The target is an AFG1/ZapE family ATPase from Pseudomonas.

Target sequence: YHARFKPVIELINTRMQVMEVGGDHDYRTLNRQHSHQVFTQGHYVWPATAAQRQALDLPPADAPALALEVGKRQLQARFCQGRRVAFTFNDLCEQTTAVMDYLQLCQRFDQWIIDDLPPLGECPIAVQQRFINLIDVLYDQDKHLTLLGQLPLGQSLEGHAIDLARTRSRLGQL

Starting binder sequence: HEESEEERRRREIEEEYERYMKEAKKKFFKKLKKLLKEEGMDEIENEEDFQEFMEVLEEQGYVFIPFSNGRVLLKQIV

Backbone model:
């Protein structure tokens, strides 16, 4: 049976490792060639197993913190190599970060990993708003985002912060 | 004897992921069968063929990752 499936494996490898399998065509996919094309190549990953991380070339869940200079302050990152950076949700949203901090980081980094997305509705409103601001910036700047969490995306995004509908729509493209 | 809140949450997450994976694999099977037919290939026509195929992929170190937007990744690791 191994030989029977070899042509299928070769076909899948030729057609690429990411394929669209939804029943209907995603209208957002049809429009991506004109805007936000890098963002739509990103991923939402749950429950973030070791195998999933390896397949996506993600840093390990227990990566040590690194100090990262942003303006006159320091943030903690979990990985930084070239223009690729990893943070936890806590590193970016449970600190007193502002939109300008995210914009300055976007000047330096194009490929973003945000780990440990919590159930957003369980966070303080200020934390929820910072996450909304962060996603707005990453989307507007057309960055590659891999977002990891323990729950289905819909459950993680249940919350009452203003403008969450926009954030849900944008992350739904992952 | 009652399971702890953490044990219940873990079990519920695992059950939700199993349902998610099952649905994603069903959609993948449907899409794969259509793609193979378009290419004039018939190696996978039914659920038994598909199950055998997925087992072969796993044996060869492939990881199947579904995404919330209806895309999947099938990538060989190791």
């Amino acid at each position: 049976y191994h030989a029977r499936f070899k042509p299928v494996i070769e076909l899948i490898n030729t057609r690429m490792q990411v394929m669209e399998v939804g029943g209907d065509h995603d209208y957002r996919t049809l429009n991506r060639q004109h805007s936000h094309q890098v963002f739509t190549q990103g991923h939402y990953v749950w429950p973030a197993t070791a195998a999933q991380r390896q397949a996506l070339d993600l840093p390990p869940a227990d990566a040590p913190a690194l100090a990262l200079e942003v303006g006159k302050r320091q943030l903690q990152a979990r990985f930084c190599q070239g223009r690729r950076v990893a943070f936890t949700f806590n590193d970016l949203c449970e600190q007193t970060t502002a939109v300008m901090d995210y914009l300055q980081l976007c000047q330096r980094f194009d490929q973003w990993i945000i780990d440990d997305l919590p159930p957003l509705g369980e966070c303080p409103i200020a934390v929820q708003q910072r996450f909304i601001n962060l996603i707005d910036v990453l989307y507007d700047q057309d960055k590659h985002l891999t977002l990891l969490g323990q729950l289905p995306l819909g459950q993680s995004l249940e919350g009452h912060a203003i403008d969450l509908a926009r954030t849900r729509s944008r992350l739904g493209q992952l | 004897h009652e399971e702890s809140e953490e044990e219940r949450r873990r079990r519920e997450i695992e059950e939700e992921y199993e349902r998610y994976m099952k649905e994603a694999k069903k959609k993948f099977f449907k899409k794969l069968k259509k793609l193979l037919k378009e290419e004039g290939m018939d190696e996978i026509e039914n659920e038994e063929d598909f199950q055998e195929f997925m087992e072969v992929l796993e044996e060869q170190g492939y990881v199947f990752i579904p995404f919330s937007n209806g895309r999947v990744l099938l990538k060989q690791i190791v």

All structures and effects described here come from comparing computed models, and none has been measured.

The first step makes the binder replacements Y17→F/D49→T. Y17, in the first helix, rests on target W46 and P47 and hydrogen-bonds to Q52, while D49, in the second, forms a salt bridge with target R4. The pair is predicted to be neutral, and the starting design remains the reference. F17 keeps the ring contacts and T49 meets target F5, so the lost polar bonds appear dispensable or offset.

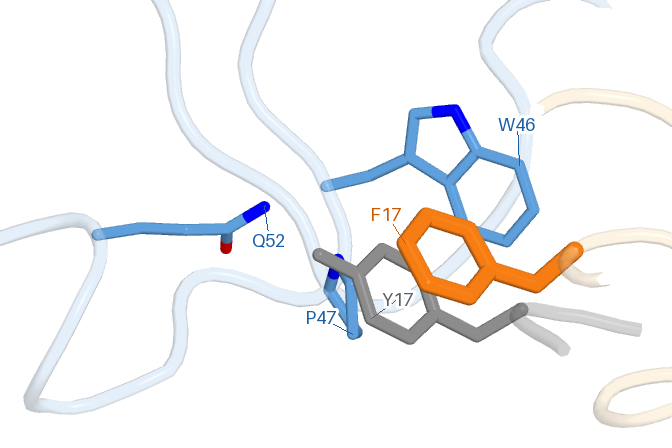
Binder Y17→F beside target W46, P47 and Q52, with the old side chain gray, the new one orange and target residues blue. These views use one predicted model apiece and draw its polar contacts as dashes; the text goes by what most predictions agree on, which may be fewer bonds.

In K27→R/L35→I/F53→L/E59→L, the original helical residues touch target V21 (K27), L11 (L35), the hydrophobic patch of F5, V8, I9 and I12 (F53) and, faintly, Y1 (E59). Predicted affinity is lower. I35 adds target M16, but R27 and L59 have no stable partner and L53 reaches only F5 and V8. Poorer coverage of the patch may contribute.

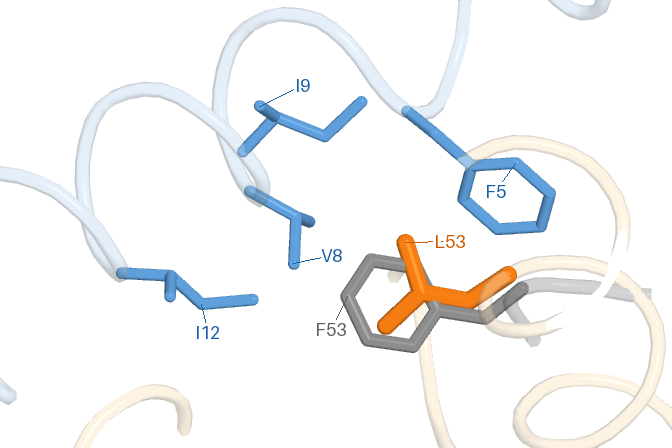
Binder F53→L with target F5, V8, I9 and I12.

K31→I/M41→L/F53→L/V72→F alters F53 again, along with helical K31, which lies against target V21, and loop residue M41, against P7 and V8. V72, in the second strand, touches target V21 and bonds to the M19 backbone. The modelled interface is about as good as before. I31, L41 and L53 lose contact, whereas F72 gains target M16 and binder R71 engages target Q173 and L174, possibly compensating.

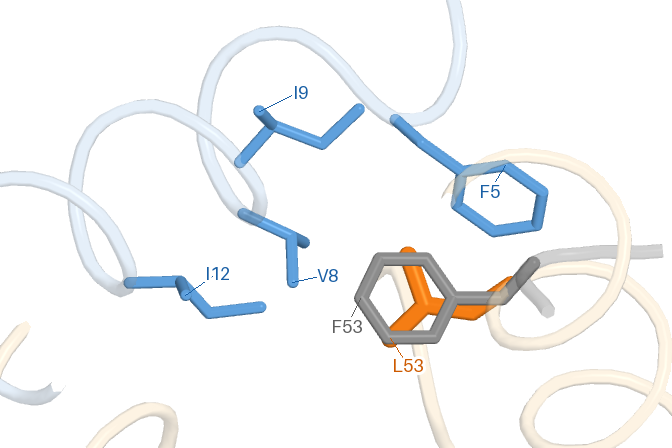
Binder F53→L near target F5, V8, I9 and I12.

I77→R replaces a residue near the binder's C-terminus that lies on target Q54 and A55. It is predicted to weaken binding. The arginine only grazes Q54, while binder V63 loses target A51 and binder K75 its salt bridge to target D57. A branched nonpolar side chain probably seats this end better.

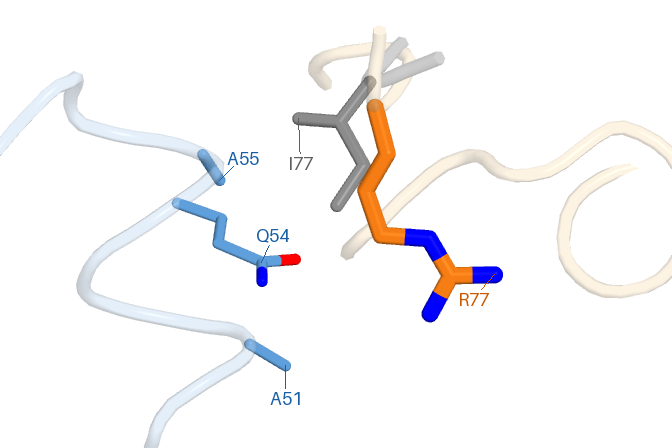
Binder I77→R with target A51, Q54 and A55.

M41→F/F53→L revisits the residues covering target P7 and V8 and the adjoining hydrophobic patch. The modelled interface deteriorates. F41 trades V8 for L11, L53 misses I12, and binder L32 leaves target V8. Leucine at 53 consistently covers less than phenylalanine, although its own effect is not isolated.

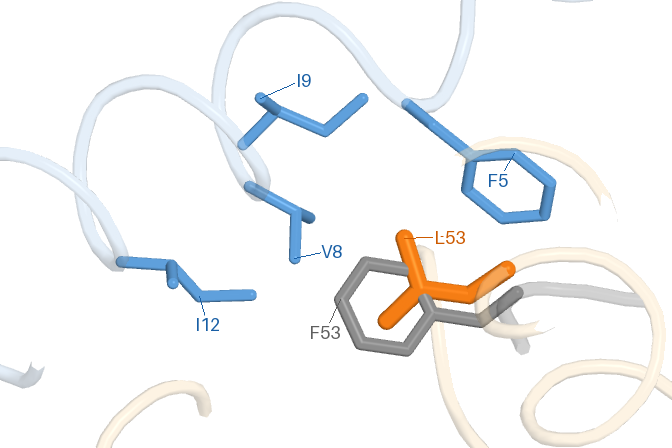
Binder F53→L and target F5, V8, I9 and I12.

K75→Q removes a second-strand lysine that contacts target A55 and pairs with D57. Predicted affinity is essentially unchanged. Glutamine retains the A55 contact, so the salt bridge seems optional. Binder V72 also loses its backbone bond to target M19.

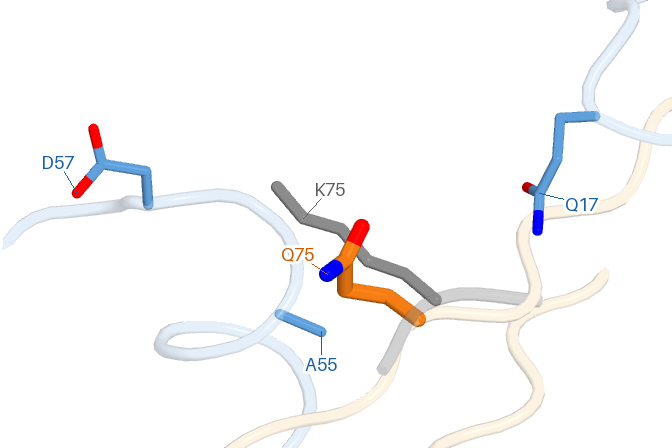
Binder K75→Q with target Q17, A55 and D57.

K75→L places a hydrophobic residue at the same site beside target A55 and D57. This is predicted to be strongly deleterious, and the complex can no longer be modelled reliably. Since glutamine is tolerated, the cause may be lost polarity or a branched shape rather than lost charge.

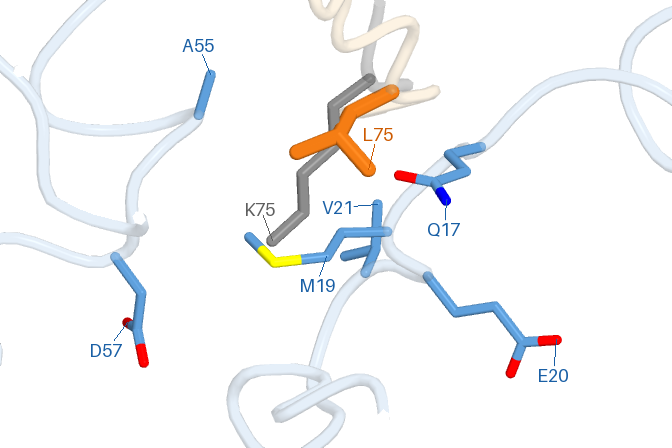
Binder K75→L with target Q17, M19, E20, V21, A55 and D57.

In E59→K/S68→Q, helical E59 only brushes target Y1, and S68, in the first strand, is similarly marginal at target L174. Predicted affinity is higher, and this design becomes the reference. K59 has no consistent partner, but Q68 lies against L174 and hydrogen-bonds to the L171 and L174 backbone. The amide's longer reach is the likelier explanation, though the two replacements are not separated.

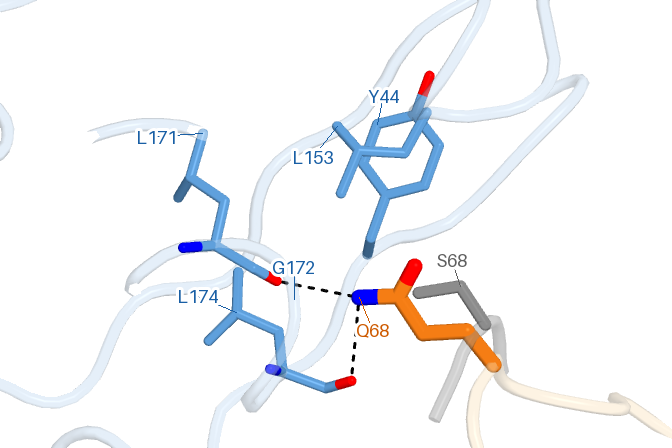
Binder S68→Q with target Y44, L153, L171, G172 and L174.

V72→F is next made alone, at a valine that now makes only slight contact with target E20. It is predicted to strengthen binding and is carried forward. The ring sits on target I12, M16 and Q17, and its backbone bonds to V18. Binder F28, F67 and K75 gain target I12, V18 and E20, respectively. The larger side chain probably fills space that valine leaves open.

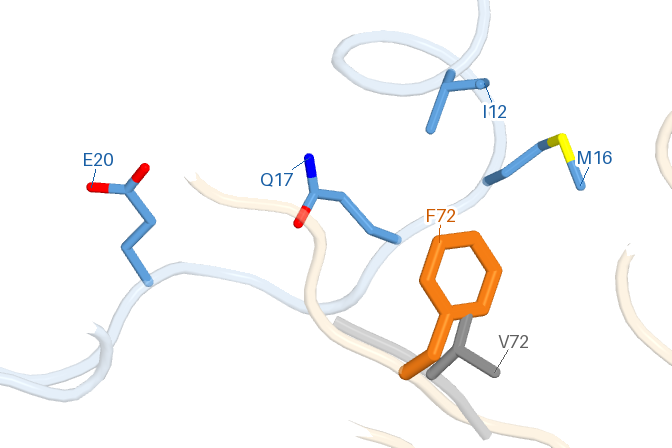
Binder V72→F with target I12, M16, Q17 and E20.

R9→K/Y62→F changes a helical arginine without a regular partner and a first-strand tyrosine resting on target I9. The predicted effect is neutral. K9 stays unengaged, F62 draws away from I9, and binder F67 and R71 lose target V18 while F72 loses I12. The contacts do not explain why this costs so little.

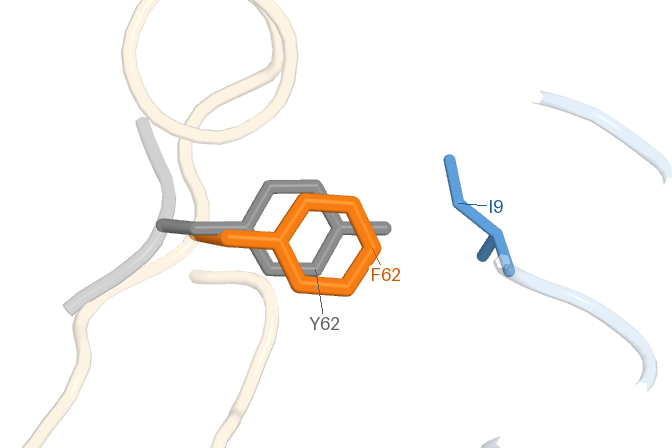
Binder Y62→F with target I9.

L73→P replaces a second-strand leucine lying on target L56. Predicted affinity is much lower. Proline merely skims target Q17, and despite some new contacts nearby, binder L32, I65 and F67 lose target M16, Q52 and V18. Proline lacks both leucine's reach and a backbone NH, so it probably distorts the strand as well as vacating the site.

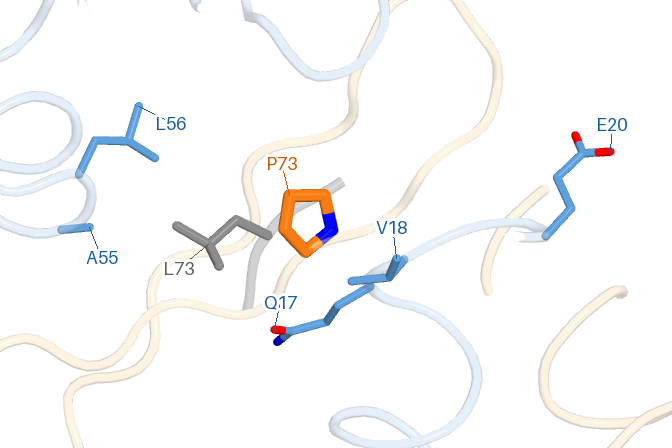
Binder L73→P with target Q17, V18, E20, A55 and L56.

K27→N alters a first-helix residue that has no lasting target contact in the current reference. It is predicted to be neutral. Asparagine is equally uninvolved, as expected for a position now outside the interface.

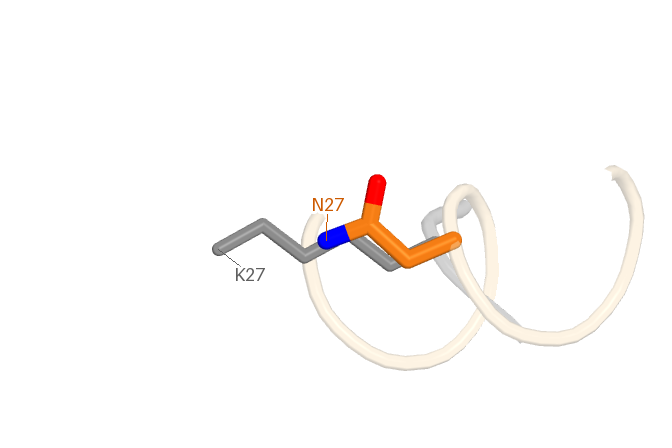
Binder K27→N, with no target residue close enough to be drawn.

L73→M returns to the leucine on target L56. The modelled interface holds steady. Methionine preserves that contact, although binder I65 loses it and F67 and R71 leave target V18. A long nonpolar side chain appears sufficient here.

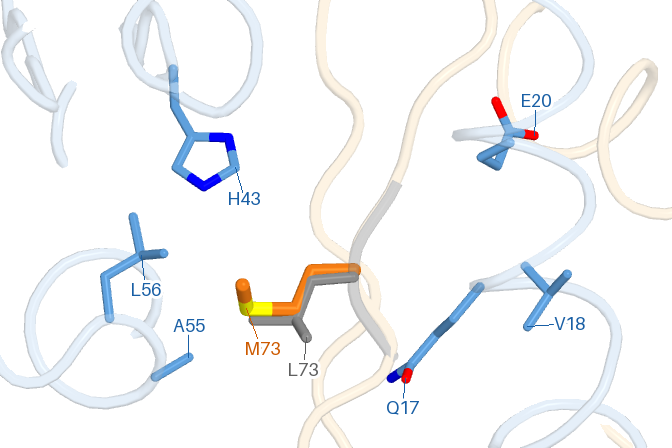
Binder L73→M with target Q17, V18, E20, H43, A55 and L56.

E23→R/E43→S changes an unengaged helical glutamate and a loop glutamate lying on target F5 and V8. Predicted affinity is about the same. R23 finds no partner and S43 only skirts target R4, F5 and V8, suggesting that the loop glutamate contributes little.

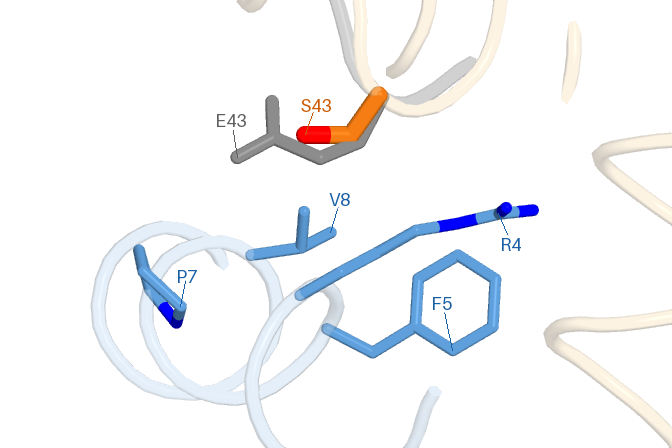
Binder E43→S with target R4, F5, P7 and V8.

Y17→R/Q68→S/L73→A/K75→H affects Y17 at target W46, P47 and Q52, Q68 at the L171 and L174 backbone, L73 at L56, and K75, which touches A55 and pairs with E20 and D57. The combination is predicted to weaken binding greatly. R17 loses the Q52 bond, S68 the L171 bond, A73 the L56 contact and H75 its salt bridges. The shorter strand side chains plausibly loosen the fit, but no single cause can be assigned.

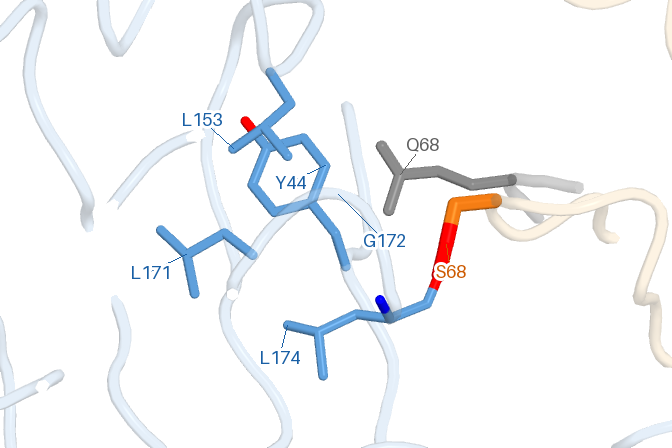
Binder Q68→S with target Y44, L153, L171, G172 and L174.

In I13→V/Y62→L/R71→I/L73→V, helical I13 contacts target L151, Y62 contacts I9 and L73 contacts L56. R71, in the second strand, touches target V18 and hydrogen-bonds to the G42 and L174 backbone. The modelled interface deteriorates sharply. L62 keeps I9, but V13 makes only glancing contacts, I71 cannot form arginine's side-chain bonds, and V73 disengages. Binder I65 and F67 also lose contacts, suggesting that the strands no longer sit closely.

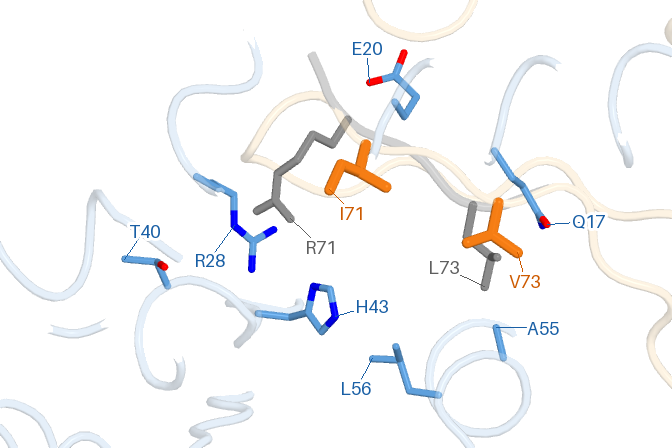
Binder R71→I/L73→V with target Q17, E20, R28, T40, H43, A55 and L56.

Y20→M/E43→S/V56→A/Q76→R replaces helical Y20 on target W46, E43 on F5 and V8, helical V56 on H2 and F5, and the unengaged strand residue Q76. The set is predicted to be beneficial and becomes the reference. M20 keeps W46 and the S43 backbone bonds to target R4, while A56 and R76 make only faint contacts. Binder I13, I44 and D49 gain target P152, V8 and R4, whereas E16, Y17 and F28 lose Q155, Q52 and I12. Smaller residues at 43 and 56 may let the target's first helix settle closer, although E43→S gave no predicted gain alongside E23→R.

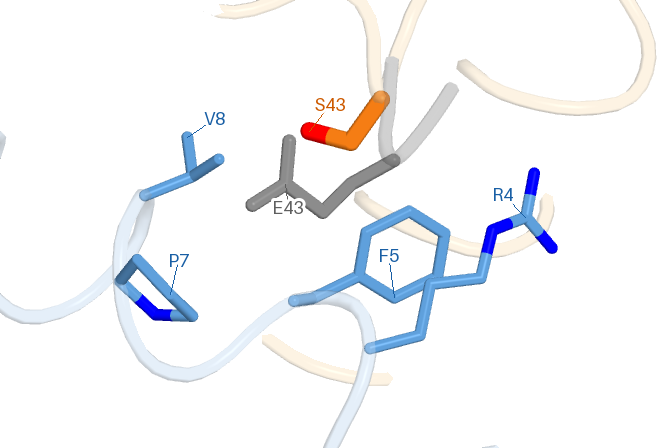
Binder E43→S beside target R4, F5, P7 and V8.

This design is the best overall, with a confidently modelled interface and a much higher predicted affinity than the start. It carries Y20→M/E43→S/V56→A/E59→K/S68→Q/V72→F/Q76→R.

Final binder sequence: HEESEEERRRREIEEEYERMMKEAKKKFFKKLKKLLKEEGMDSIENEEDFQEFMEALEKQGYVFIPFQNGRFLLKRIV

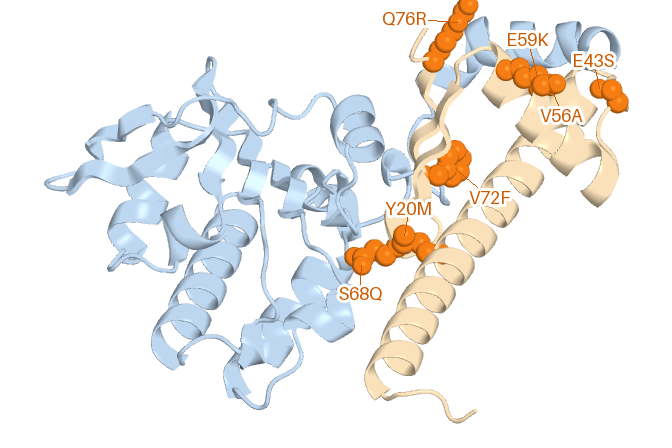
The final complex, with the target pale blue, the binder pale orange and side chains that differ from the start as orange spheres.

The predictions favor hydrophobic cover for the target's first helix, centred on binder F53 and supported by L35, L36, I44, Y62 and L74, with acidic residues at 39, 49 and 52 facing target R15 and R4. Binder I13, Y17 and M20 cover target W46 and its surroundings.

On the strands, they favor glutamine at 68 and arginine at 71 to reach target backbone groups. Phenylalanine is preferred to valine at 72, although its partner shifts to target G22 in the final model. Position 73 suits leucine or methionine against target L56, position 75 lysine or glutamine, and position 77 isoleucine. The predictions argue against proline at 73, leucine at 75 and arginine at 77 and, less certainly because they occur only in combinations, against short side chains at 73, isoleucine at 71 and leucine at 53.